# Substitutions in a minibinder against a Burkholderiaceae RES domain protein

The starting design was a helical minibinder of 94 residues, modelled with its fourth and fifth helices against a RES domain-containing protein from Burkholderiaceae.

Target sequence: MNVAVEANLDAPIAVDVVLVRTPQLLDALLGLPAAKWFAQRDQMQRDYPKELAIHTYELVPGQRMADQPFPFGGQRAAGVLVFANYQTPGAHRTRLDGSPRKLSLELGDQDLRLSPR

Starting binder: SPKRVVKLIFKLLKLLEDGNYDEFYKLFLSMLEDYSVEEYRKALEALSGHGISKEIIDLLVNLFDRMKKKFKEGKVNKKIVKDFFKAIVRKANQ

In silico complex, binder last:
């Protein structure tokens, strides 16, 4: 994971990797911008303790981190989402293809994206 | 002198640990005014014998450099400085 030097108006960025085990919950989360996810995630985890798993990274502008192993290796999921807690409005969300062995993310100035190969 | 900047860095860390964010911010701003990025880096490198990694040094220097640019424009934000510095300290203590 690499974080741009000018990312997020110089503020730290929380990144949640979210394993979602049911299609209904996945559809609900695909409608959420990151700000609402981060505001609601504690309640969501209490309401759906078996349907959600969350792994959090705390990142700072200019940080360069080696590709991290996928935190939920081998677990069954309806989908895996990544939310980044940017201060600007927006989805700030991406969906991972399947269960990758490693996370490869670029956190730009105002949004995240999956790293090209 | 690197020794003086090192003492101020330890004071910043103590103020942050104690939750004294007003005094932390005032000290940080005074350091932005009084010291160059290179002087700040040299002081941090002198601390490498105390277990601070090159990665942590680079992040702290990046914060100082970015805030120095904003300081010239009158745009430094207390919450951003506090949050960035706390995040770096948490990484150093992992």
């Amino acid at each position: 994971m690499n974080v741009a030097v000018e990312a997020n108006l110089d503020a730290p960025i929380a990144v949640d990797v979210v394993l979602v085990r049911t299609p209904q919950l996945l559809d609900a989360l695909l409608g959420l911008p990151a700000a609402k996810w981060f505001a609601q995630r504690d309640q969501m985890q209490r309401d759906y303790p078996k349907e959600l798993a969350i792994h959090t990274y705390e990142l700072v502008p200019g940080q360069r981190m080696a590709d991290q192993p996928f935190p939920f290796g081998g677990q069954r999921a309806a989908g895996v989402l990544v939310f980044a807690n940017y201060q600007t409005p927006g989805a700030h969300r991406t969906r991972l293809d399947g269960s990758p062995r490693k996370l490869s993310l670029e956190l730009g100035d105002q949004d995240l994206r999956l790293s090209p190969r | 002198s690197p020794k003086r900047v090192v003492k101020l860095i330890f004071k910043l860390l103590k103020l942050l640990e104690d939750g004294n964010y007003d005094e932390f911010y005032k000290l940080f701003l005074s350091m932005l005014e009084d010291y160059s990025v290179e002087e700040y880096r040299k002081a941090l490198e002198a601390l490498s014998g105390h277990g601070i990694s090159k990665e942590i040094i680079d992040l702290l220097v990046n914060l100082f450099d970015r805030m120095k640019k904003k300081f010239k424009e009158g745009k430094v934000n207390k919450k951003i400085v506090k949050d960035f510095f706390k995040a770096i300290v948490r990484k150093a203590n992992q």

The binder covered two neighbouring patches. At the target's N-terminal loop, binder Arg66 formed salt bridges with Glu6 and Asp10, and binder Lys70 also paired with Asp10. Along the target's stretch of strand and loop from Glu58 to Gln63, binder Leu59, Phe84 and Lys91 gathered around Val60, while binder Arg90 paired with Glu58.

All structures and binding changes here were computed, with nothing measured at the bench. Each mutant was built on and compared with the template, meaning the best design up to that point.

## 1. F84P and K91A

Binder Phe84 lay against target Asp10, Val60 and Pro61, while binder Lys91 touched Val60 and hydrogen-bonded to Gln63 and the Glu58 backbone. The double mutant came out far behind in the prediction and could not be placed reliably. Both substitutions removed contact surface, and proline probably disturbed helix 5, but their effects could not be separated.

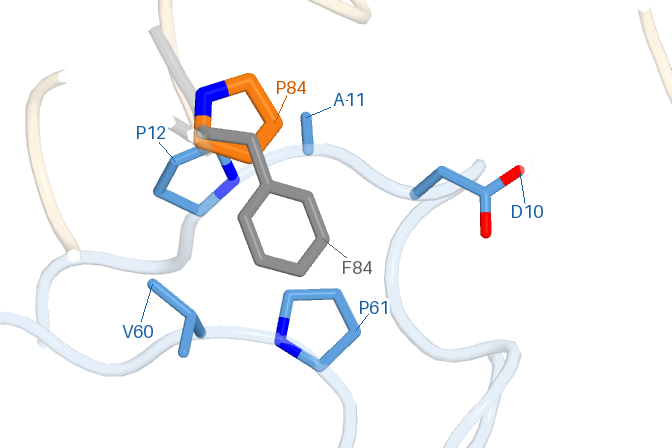
F84P laid onto the template's pose, with the old side chain gray, the new one orange, and target Asp10, Ala11, Pro12, Val60 and Pro61 blue. In every panel, a dashed line is a polar contact in that particular model; the description keeps to bonds found in a majority of the models.

## 2. L59N

Binder Leu59 rested on target Val60 and Gln63. Asparagine was predicted to diminish binding sharply. No dependable pose emerged, plausibly because a polar amide is a poor partner for valine's methyl groups.

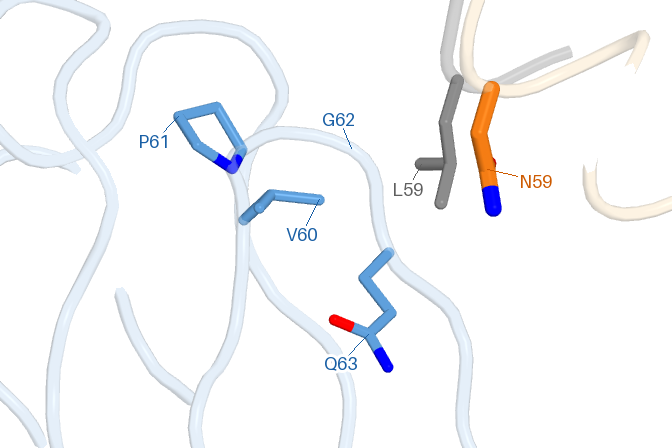
L59N overlaid on the template's pose, beside target Val60 through Gln63.

## 3. M67Q

Binder Met67 leaned on target Asp10. The mutant outperformed the template in silico, and M67Q was carried forward. Gln67 hydrogen-bonded to Asp10, suggesting that the carboxylate preferred a donor to a greasy neighbour. Nearby, binder Arg66 traded its Glu6 salt bridge for a hydrogen bond to the target's Val5 backbone, and binder Ile80 reached target Leu9.

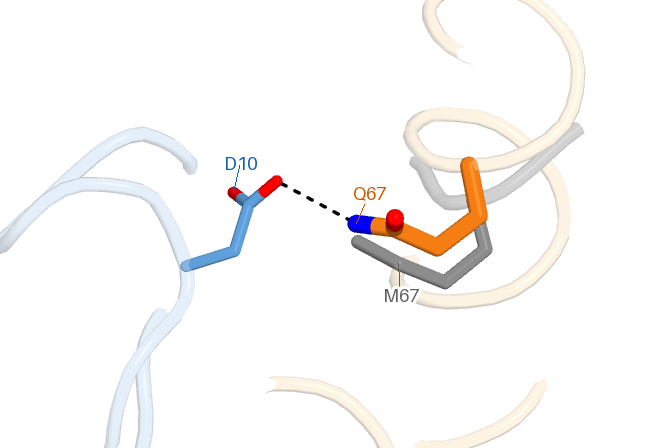
M67Q next to target Asp10.

## 4. L63H

Binder Leu63 only grazed target Asp10. With histidine there, the modelled interface deteriorated. His63 made no lasting target contact, and although binder Lys91 picked up target Leu59, the contacts did not explain the decline.

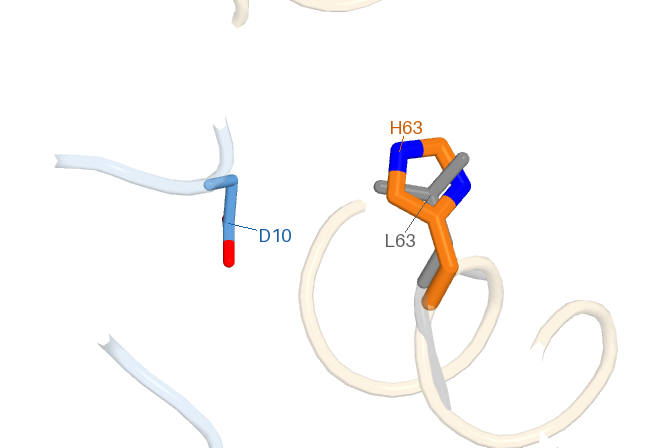
L63H near target Asp10.

## 5. N62I

Binder Asn62 had no consistent partner on the target. Isoleucine was predicted to boost binding greatly and joined the template. Ile62 settled against target Gly62, taking that contact over from binder Leu59, while binder Arg66 regained its Glu6 salt bridge and gave up the Val5 backbone bond. Glycine leaves its backbone exposed, so a branched nonpolar side chain may have fitted closely over it.

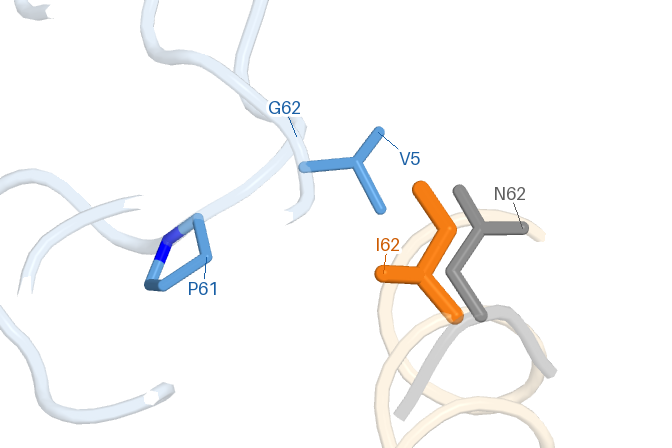
N62I with target Val5, Pro61 and Gly62.

## 6. A87K

Binder Ala87 sat against target Pro12 and Glu58. The lysine mutant underperformed badly in silico, leaving no trustworthy pose. A positive charge near Glu58 might look attractive, but the space was probably too tight for such a long side chain.

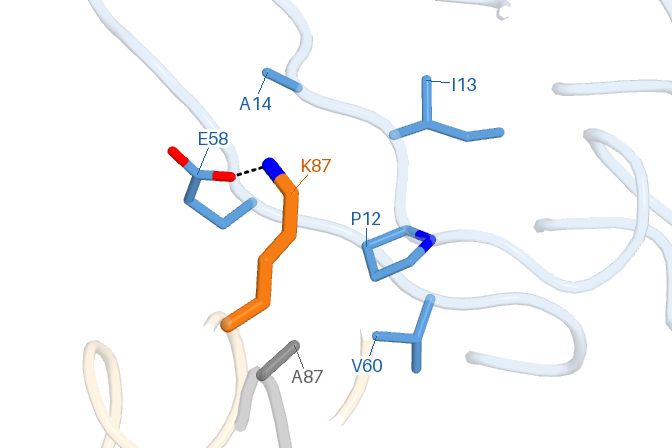
A87K among target Pro12, Ile13, Ala14, Glu58 and Val60.

## 7. D83V and F84M

Binder Asp83 touched target Pro12, and binder Phe84 covered Val60 and Pro61. Together the substitutions were expected to hurt. Both positions kept their partners, and Met84 also reached target Asp10, Ala11 and Pro12. However, binder Gln67 lost its hydrogen bond to Asp10 and binder Ala87 left Glu58, losses that may have outweighed the extra packing.

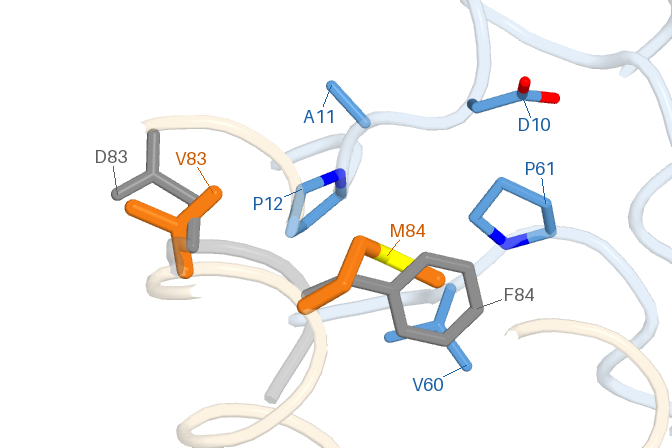
D83V and F84M facing target Asp10, Ala11, Pro12, Val60 and Pro61.

## 8. L63H and I80N

Binder Leu63 now made no steady contact, while binder Ile80 lay along target Leu9, Asp10 and Ala11. The pair came out ahead in the prediction, and both substitutions entered the template.

Asn80 kept the Ala11 contact and hydrogen-bonded to target Gln87 and the Leu9 backbone, whereas His63 merely brushed Asp10. Target Gly62 passed from binder Ile62 back to binder Leu59, and binder Lys91 met target Leu59. Since L63H alone had fallen behind on an earlier template, Asn80's hydrogen bonds were the likelier cause, though I80N was not tested alone.

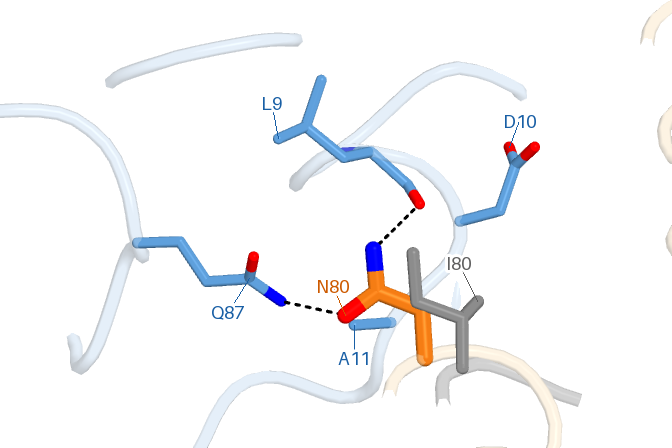
I80N beside target Leu9, Asp10, Ala11 and Gln87.

## 9. P2S

Binder Pro2, in helix 1, lay away from the target. Predicted binding stayed about level, so the template was unchanged. Serine found no partner either, which presumably explained the indifference.

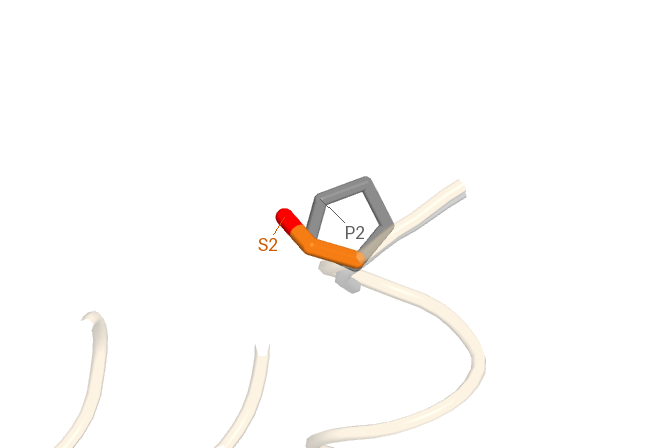
P2S, with no target residue close enough to draw.

## 10. L59W and N80L

Binder Leu59 contacted target Val60, Gly62 and Gln63, and binder Asn80 bonded to Gln87 and the Leu9 backbone. The modelled interface deteriorated when both were replaced. Trp59 lost Gly62, binder Phe84 lost Val60, and Leu80 touched target Leu9, Ala11 and Gln87 without hydrogen bonds. The bulky indole, the missing amide or both could have been responsible.

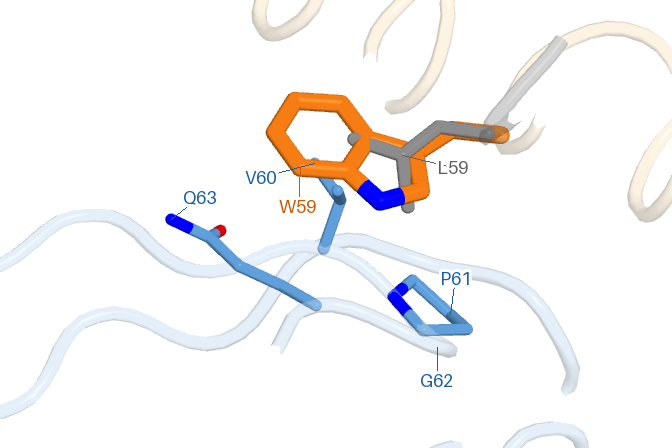
L59W against target Val60 through Gln63.

## 11. Y25F and K26D

Neither Tyr25 nor Lys26, on binder helix 2, engaged the target. The mutant roughly tied with the template in silico and was not kept. The new residues also stayed out of contact, so even a charge reversal apparently mattered little there.

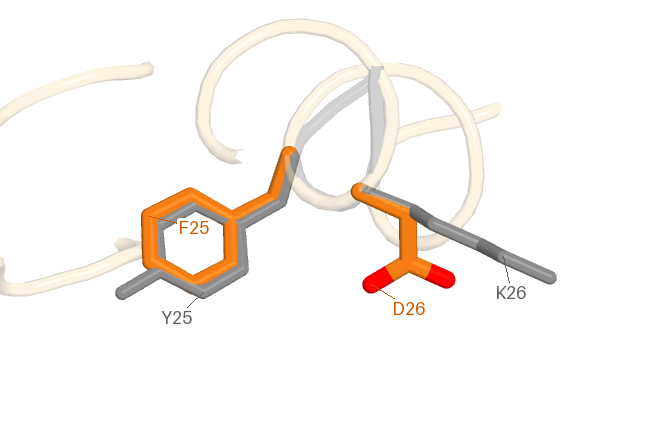
Y25F and K26D, with no target residue within drawing range.

## 12. R66W

Binder Arg66 lay across target Val5 and formed salt bridges with Glu6 and Asp10. Tryptophan was predicted to diminish binding severely. It still touched Val5 and Glu6 and hydrogen-bonded to Asp10, but a neutral ring probably could not replace a positive charge between two acids. Binder Leu59, Lys70 and Ala87 also lost their respective contacts with target Gly62, the Leu9 backbone and Glu58.

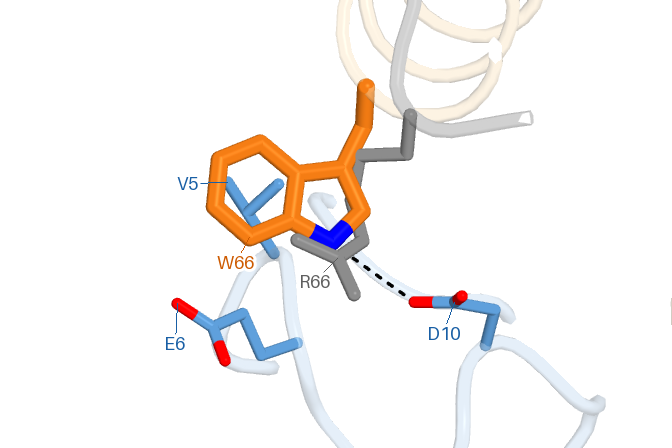
R66W with target Val5, Glu6 and Asp10.

## 13. N80S

Binder Asn80 linked the target's Leu9 backbone to Gln87 while touching Ala11. The serine mutant underperformed in silico. Only the Leu9 hydrogen bond survived, suggesting that this position needed the amide's reach as well as its polarity.

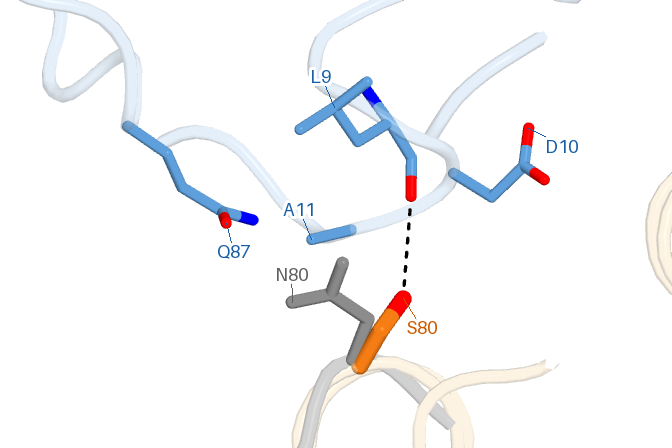
N80S near target Leu9, Asp10, Ala11 and Gln87.

## 14. L59P

Binder Leu59 spanned target Val60, Gly62 and Gln63. Proline came out behind in the prediction. It retained only Val60, and binder Lys70 lost its bond to the target's Leu9 backbone. The compact ring likely covered too little surface and may also have strained helix 4.

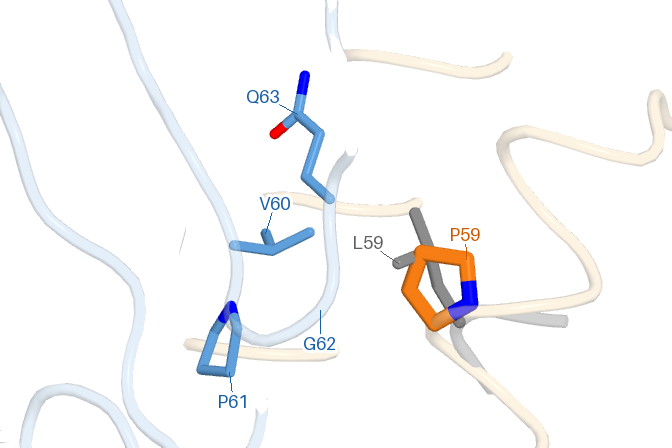
L59P opposite target Val60 through Gln63.

## 15. F84Y

The ring of binder Phe84 rested on target Val60 and Pro61. Tyrosine made no appreciable difference to predicted binding, and phenylalanine stayed. Tyr84 had the same partners, so the ring seemed to do the work, with the hydroxyl simply tolerated.

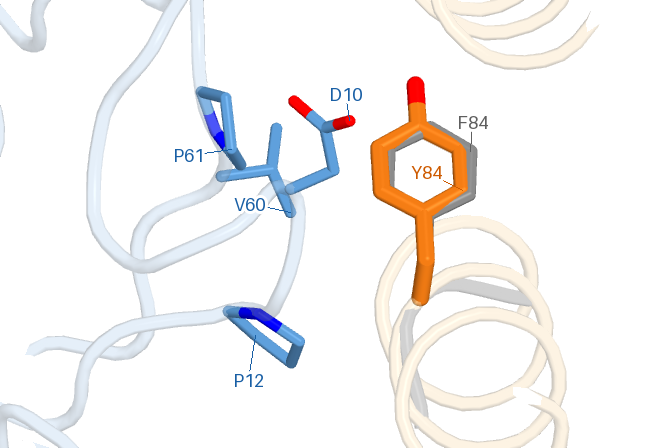
F84Y with target Asp10, Pro12, Val60 and Pro61.

## 16. D83K and K91M

Binder Asp83 touched target Pro12. Binder Lys91 lay on target Leu59 and Val60 and hydrogen-bonded to Gln63 and the Glu58 backbone. The mutant finished about even in the prediction and was not adopted.

Lys83 added a hydrogen bond to target Gln87, while Met91 kept only Val60. Binder Lys70 and Phe84 lost target Leu9 and Pro61, respectively. Gains and losses may have cancelled, or neither substitution mattered much.

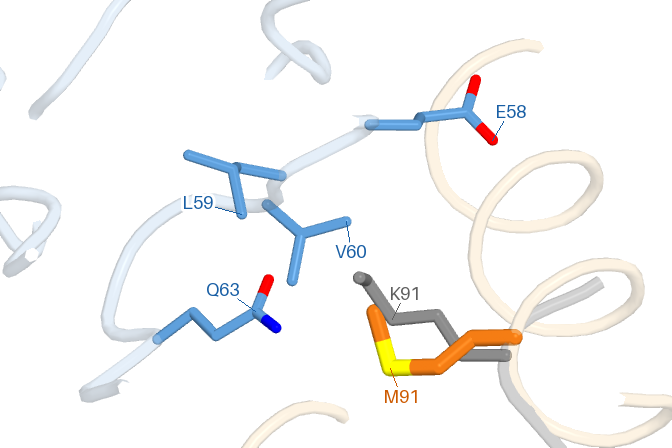
K91M beside target Glu58, Leu59, Val60 and Gln63.

## 17. E39D and N80S

Binder Glu39, on helix 3, had no target partner, whereas binder Asn80 engaged Leu9, Ala11 and Gln87. The combination was expected to hurt binding. Asp39 remained out of contact, and Ser80 again held only the Leu9 backbone. Because N80S had fallen behind alone, it probably accounted for the result.

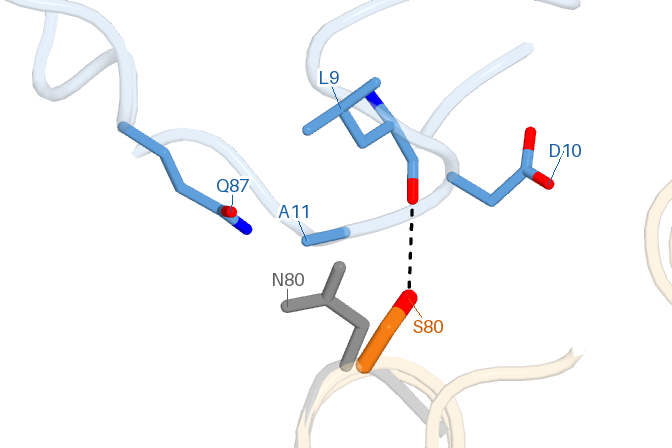
N80S in the double mutant, with target Leu9, Asp10, Ala11 and Gln87.

## 18. L59S

Binder Leu59 covered target Val60, Gly62 and Gln63. With serine, the modelled interface deteriorated steeply. Ser59 scarcely reached Val60, and binder Phe84 slipped off Pro61. As with asparagine, a small polar group probably left the valine poorly covered.

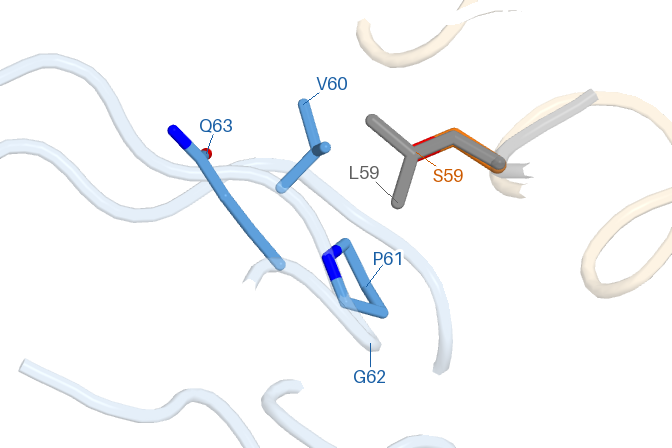
L59S facing target Val60 through Gln63.

## The best design and what the target wants

The best design was mutant 8, carrying N62I, L63H, M67Q and I80N. It came out far ahead of the start in the prediction, with a confidently modelled interface.

Final binder: SPKRVVKLIFKLLKLLEDGNYDEFYKLFLSMLEDYSVEEYRKALEALSGHGISKEIIDLLVIHFDRQKKKFKEGKVNKKNVKDFFKAIVRKANQ

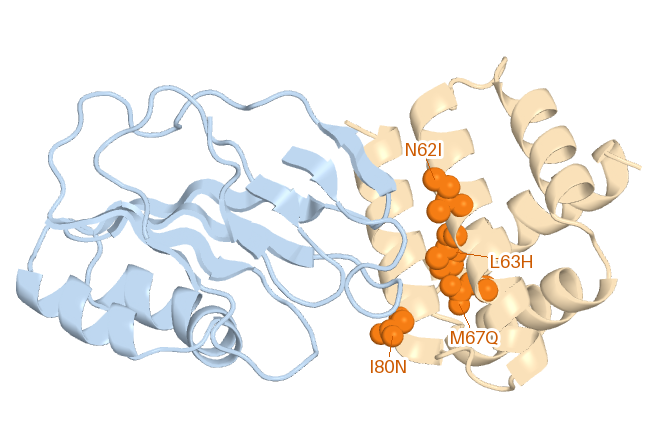
The final complex, with the target pale blue, the binder pale orange, and side chains that differ from the start as orange spheres.

At the target's acidic N-terminal loop, the predictions favored positive charge and hydrogen-bond donors. Binder Arg66 paired with Glu6 and Asp10, binder Gln67 bonded to Asp10, and binder Asn80 bridged the Leu9 backbone and Gln87. Binder Lys70 and Arg90 supplied further salt bridges but were never varied.

Around target Val60, they favored well-fitted nonpolar side chains: leucine at binder position 59 and phenylalanine or tyrosine at 84. Isoleucine was preferred at binder position 62, where it ended up against target Val5, and small alanine suited binder position 87, beside target Pro12 and Glu58.

The predictions argued against polar residues or proline at binder position 59, a neutral aromatic at 66, serine at 80 and lysine at 87. The substitutions tried outside helices 4 and 5 showed no sign of a benefit.